# Reshaping a minibinder against serine O-acetyltransferase

The surface covered by the binder on Bacteroides serine O-acetyltransferase consisted of neighboring strands, rich in nonpolar side chains, and the loops bordering them. The 63-residue binder lay against it with its first helix and fourth strand.

Target sequence: MCSYRGGGVNIHHGWGTIVLAERIGENFSVYQNVTVGYGKDGKPSIGNHVSIYSGAVVFGGITIGDHVRIAANTVVRTDIPPHSLVYGNPAVIVH

Starting binder: SPPYPYEITITIDGKTRTETAKSVQEAVSILRRLVRLKQEGKIKSLKFEMRDPDGEILRIDLN

Predicted complex (target, then binder):
């Protein structure tokens, strides 16, 4: 279940997913067990055509650029430039 | 590093407790179980906060 919807957002989610974002762009895809939440400096802003795969955790007043893919179980706490793939622990950004 | 570097504060229906975890994934597994209970109507309000060892915070508030 998603607890936030921005303008032009297409949300797909399964069990255990929570998305608390400042904004969410168009064509947002999110899978099960995803957590997007507040940090001390606000909530994430999510761009267009972003996909967040199962078990990923994204938090803080960070910006996720357009066309970003966040792989399963990845923890994201920093800004992610557009057209990136983010995976691993610690997270690796491939731009 | 501490064996349980993640501090978790959970408030359920106005009652607060604290826990610790070894990782972000362990902390959010606790959150997921609580969110399921809320979706099932067994919890009316949920506040969850995880503080990592760098002082960064993940917070989820559902009422």
């Amino acid at each position: 279940m998603c607890s936030y919807r921005g303008g032009g957002v297409n949300i797909h989610h399964g069990w255990g997913t929570i998305v608390l974002a400042e904004r969410i762009g168009e064509n947002f895809s999110v899978y099960q067990n995803v957590t997007v939440g507040y940090g001390k400096d606000g909530k994430p802003s999510i761009g267009n055509h972003v996909s967040i795969y199962s078990g990923a955790v994204v938090f803080g007043g960070i910006t996720i650029g357009d066309h970003v893919r966040i792989a399963a179980n990845t923890v994201v706490r920093t800004d992610i430039p557009p057209h990136s793939l983010v995976y691993g622990n610690p997270a690796v950004i491939v731009h | 590093s501490p064996p349980y570097p993640y501090e978790i504060t959970i408030t359920i229906d106005g009652k607060t407790r604290t826990e610790t975890a070894k990782s972000v994934q362990e902390a959010v597994s606790i959150l997921r179980r609580l969110v399921r209970l809320k979706q099932e109507g067994k919890i009316k309000s949920l506040k969850f906060e995880m503080r990592d060892p760098d002082g960064e915070i993940l917070r989820i508030d559902l009422n």

Every structure and binding outcome described here came from computation, with none measured. Each step altered the best design so far and was judged against it.

## Step 1. I to N at position 57

In the computational screen, I to N at position 57 was predicted to weaken binding. On the binder's fourth strand, isoleucine had rested against target K40. Asparagine touched G39 and hydrogen-bonded to the K40 backbone, while binder Q25 lost its bond to target G55. The new polar contact apparently did not repay these losses.

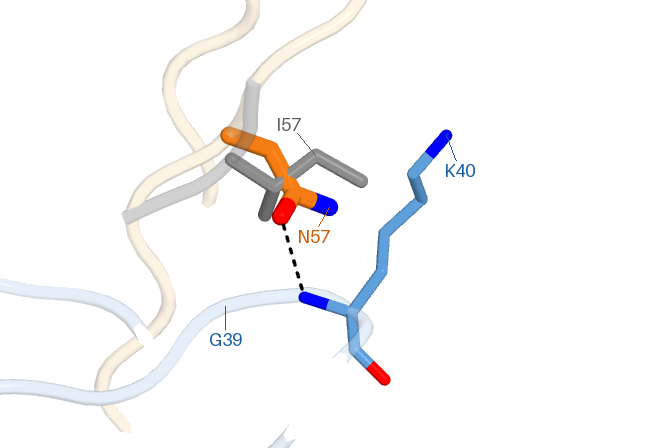
I to N at position 57 beside target G39 and K40, with the old side chain gray, the new one orange and target residues blue. Each close-up shows one of several predicted models, with close polar atoms joined by dashes; a bond that most other predictions lack is treated as absent in the text.

## Step 2. R to N at position 32, V to A at position 35

The binder bearing R to N at position 32 and V to A at position 35 was predicted to engage the target more tightly. In the helix, N32 met target G16 in place of arginine's contacts with N33, and A35 only grazed target I18, which valine had pressed against. Binder M50 and E56 reached target F59, although Q25 lost its hydrogen bonds. Smaller side chains may have let the helix resettle, but neither substitution could be credited alone. Both were carried forward.

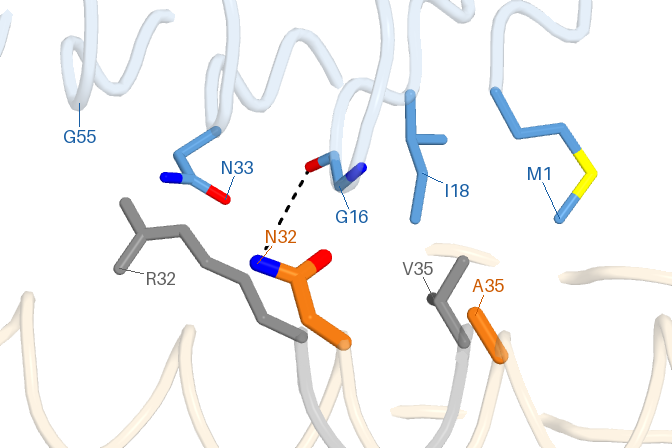
R to N at position 32 and V to A at position 35, near target G16, I18 and N33.

## Step 3. P to N at position 3

P to N at position 3 was computed to benefit binding and was retained. Neither residue in this binder loop made lasting contact with the target, so the contacts did not explain the gain.

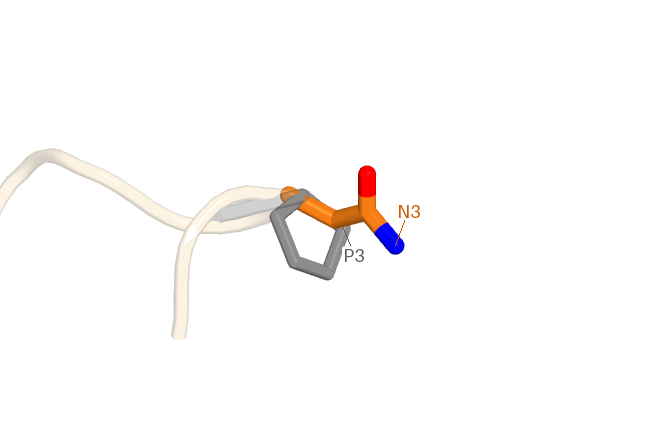
P to N at position 3, with no target residue near enough to draw.

## Step 4. I to V at position 57

I to V at position 57 was predicted to leave binding about unchanged and was not adopted. Valine merely brushed target K40 and its neighbors. Unlike asparagine, it preserved a branched, nonpolar side chain suited to a strand, which perhaps mattered more than close contact.

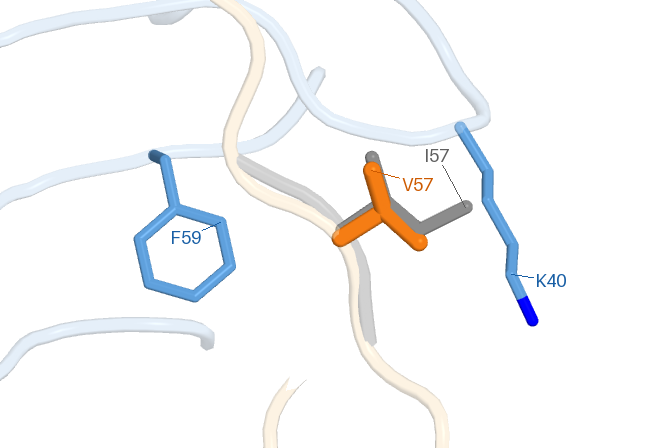
I to V at position 57, near target K40 and F59.

## Step 5. L to M at position 62

With L to M at position 62, the modelled binder held the target less tightly. Near the end of the fourth strand, leucine had skimmed target H12 and I18, whereas flexible methionine skimmed S3. Binder E56 also left target F59, suggesting a disturbance along the strand.

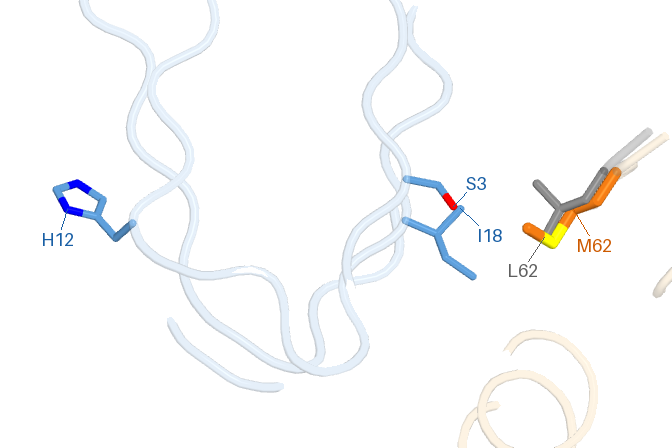
L to M at position 62, near target S3, H12 and I18.

## Step 6. A to L at position 35

A to L at position 35 was predicted to be highly detrimental. Leucine leaned on target I18, which alanine had scarcely reached, but binder L31 lost its own contact there. The added bulk probably displaced an already useful part of the helix.

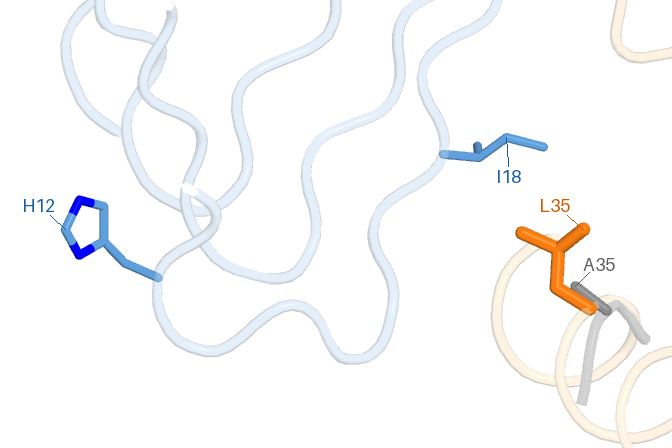
A to L at position 35, near target H12 and I18.

## Step 7. Y to F at position 6, A to R at position 35

Together, Y to F at position 6 and A to R at position 35 were predicted to weaken binding greatly. Y6, on the binder's first strand, had lightly touched target N89, and A35 had lain near I18. The variant could not be placed reliably. Crowding by arginine would fit step 6, but loss of the tyrosine hydroxyl might also have contributed.

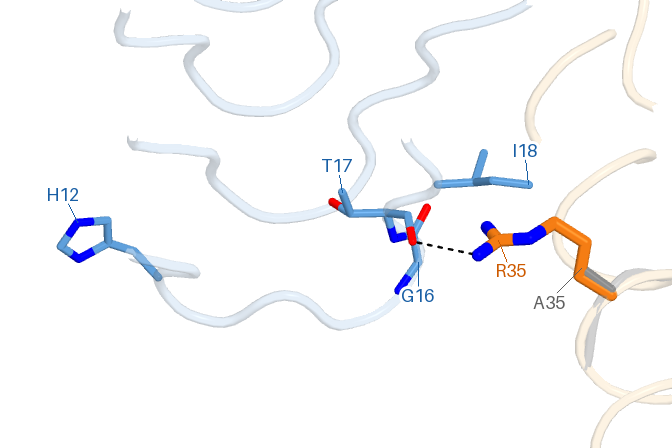
A to R at position 35, near target H12, G16, T17 and I18.

## Step 8. D to E at position 54

The binder bearing D to E at position 54 was expected to bind about as tightly as the best design so far, which stayed in place. Both acids formed a salt bridge with target R77, the binder loop apparently accommodating either length.

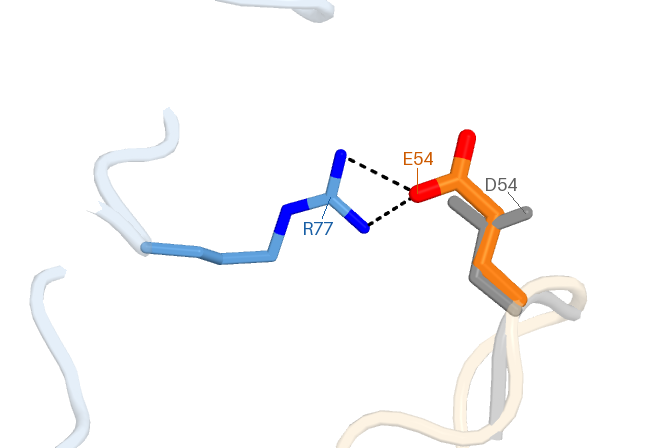
D to E at position 54, beside target R77.

## Step 9. I to L at position 60

I to L at position 60 was computed to harm binding severely. Leucine kept isoleucine's partners, target I18, L20 and T35, and added G37, while binder L62 reached L20. However, binder L58 lost target T35, and E56 stopped resting against F59 and R77. Moving the side-chain branch probably shifted the strand's fit.

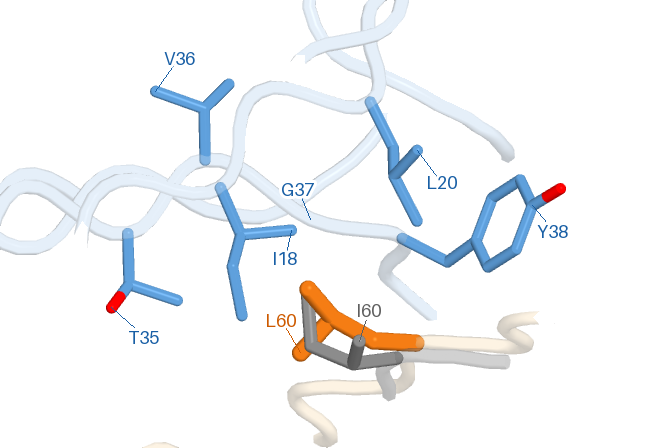
I to L at position 60, among target I18, L20, T35 and G37.

## Step 10. E to Y at position 56, R to F at position 59

The screen predicted much weaker binding for E to Y at position 56 combined with R to F at position 59. Both strand positions kept their partners: target F59 and R77 for the former, Y38 for the latter. Binder D52 gained contact with R77, but L58 lost target T35. Removing the acid beside R77 may have hurt, although the substitutions were not separated.

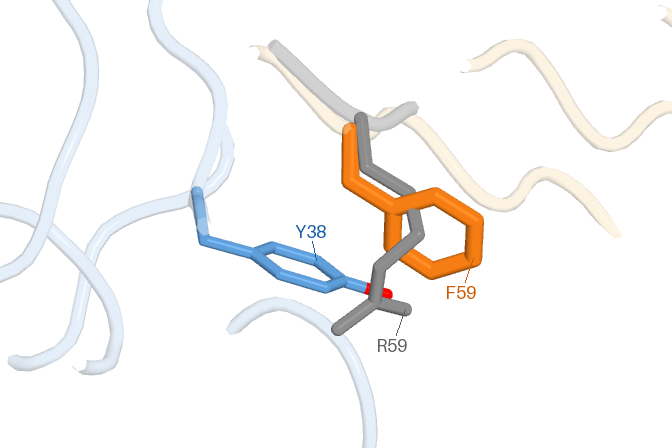
R to F at position 59, beside target Y38.

## Step 11. R to W at position 59

With R to W at position 59, the binder was predicted to engage the target far less tightly. Tryptophan preserved arginine's backbone hydrogen bond and packing with target Y38, and additionally reached G39 and K40. These contacts left the loss unexplained, though both variants with a ring here had fared poorly.

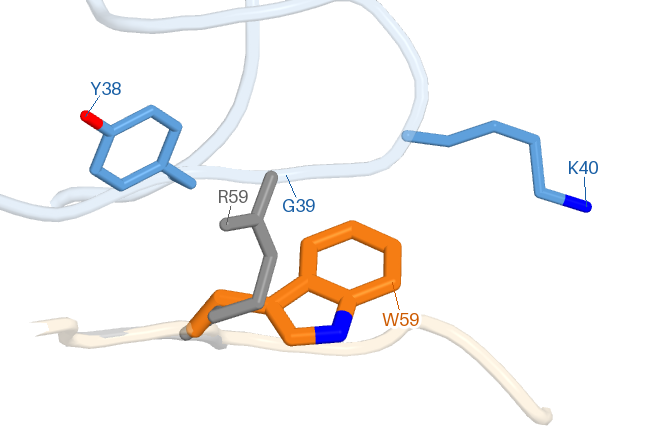
R to W at position 59, near target Y38, G39 and K40.

## Step 12. V to S at position 24

V to S at position 24 was predicted to be very damaging, and no dependable bound arrangement emerged. This helix valine had nestled against target V57 and V75. Small, polar serine presumably could not cover that hydrophobic patch.

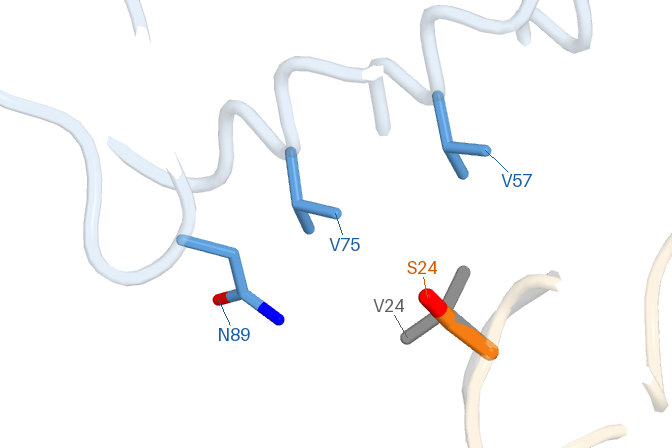
V to S at position 24, overlaid on the earlier pose near target V57, V75 and N89.

## Step 13. L to E at position 58

L to E at position 58 sharply weakened predicted binding and left the binder's placement uncertain. From the fourth strand, leucine had covered target T35, G37 and F59. Glutamate there would probably bury a charge without a partner.

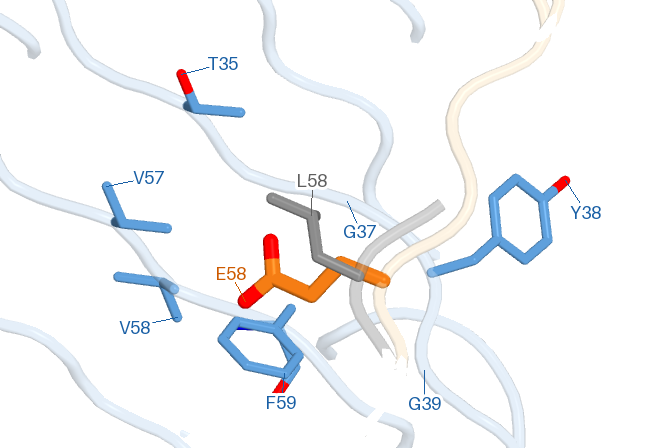
L to E at position 58, overlaid on the earlier pose near target T35, G37 and F59.

## Step 14. V to I at position 24

The binder bearing V to I at position 24 was modelled to bind about as tightly as the best design so far and did not replace it. Isoleucine maintained contact with target V57 and V75, suggesting that this patch needed nonpolar cover but tolerated an extra carbon.

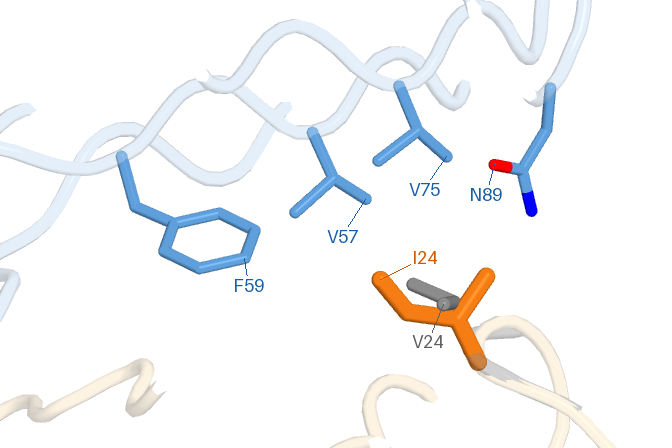
V to I at position 24, near target V57 and V75.

## Step 15. L to F at position 58

L to F at position 58 was computed to be strongly detrimental. The ring retained leucine's contacts and added target V57, but binder E56 lost target F59. Considered alongside glutamate, this implied that the site demanded a particular shape as well as hydrophobicity.

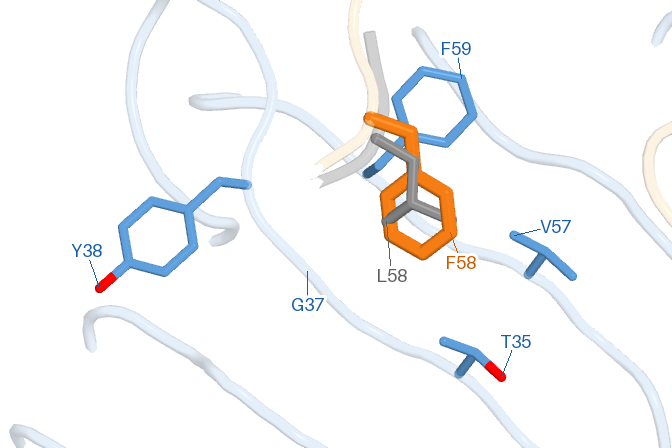
L to F at position 58, among target T35, G37, V57 and F59.

## Step 16. I to M at position 57, L to Y at position 58

Pairing I to M at position 57 with L to Y at position 58 was predicted to weaken binding drastically. The original residues had contacted target K40 and the patch around G37, respectively, but the variant had no trustworthy pose. Step 15 made the ring a plausible cause, without clearing methionine.

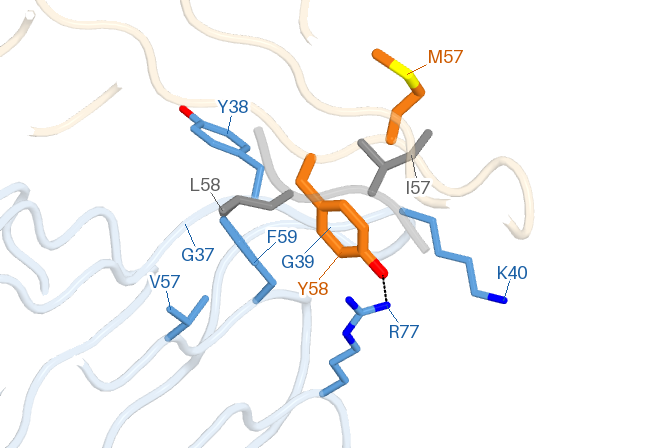
I to M at position 57 and L to Y at position 58, near target G37, K40 and F59.

## Step 17. Q to L at position 25

The binder bearing Q to L at position 25 was predicted to grip the target more tightly, and the substitution was kept. Glutamine, without its hydrogen bonds since step 2, had hardly touched target N73. Leucine settled against N73 and V75, plausibly extending the nonpolar cover beside binder V24. Along the helix, L31 gained target T35, A35 gained G16, and N32 moved from G16 to N33. Binder D54 lost its salt bridge with R77.

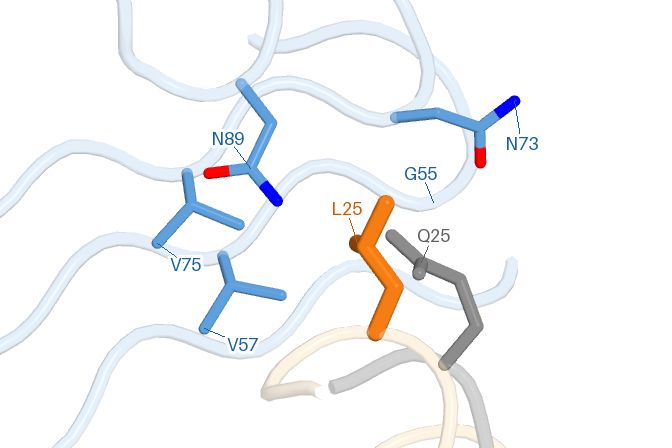
Q to L at position 25, near target N73 and V75.

## What the predictions favored

The best design overall carried N3, L25, N32 and A35. Its interface was confidently modelled, and its predicted binding was far stronger than that of the starting binder.

Final binder: SPNYPYEITITIDGKTRTETAKSVLEAVSILNRLARLKQEGKIKSLKFEMRDPDGEILRIDLN

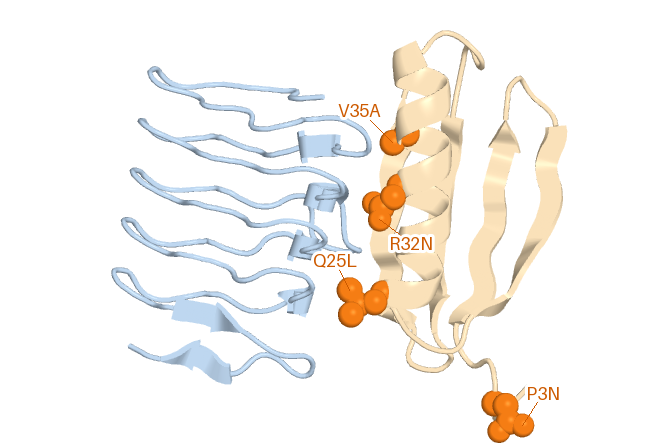
The final complex, with the target pale blue, the binder pale orange and side chains differing from the start as orange spheres.

On the binder's helix, the predictions favored aliphatic side chains: valine or isoleucine at 24 and leucine at 25, around target V75. V28 and L31, never varied, covered target V57 and I18. Position 35 fared best with small alanine, introduced alongside N32, which finally hydrogen-bonded to the backbone of target N33.

On the fourth strand, they favored L58 over target T35, G37 and F59, with I60 and L62 against I18 and L20. Isoleucine or valine suited position 57, R59 paired its backbone with target Y38, and acidic E56 formed the final salt bridge with R77.

The changes to avoid were serine at binder position 24, bulk at 35, asparagine at 57, an acid at 58, rings at 58 or 59, and even the conservative leucine at 60 or methionine at 62. Larger side chains often gained contacts yet lost predicted affinity, so this surface appeared to favor a precise aliphatic fit.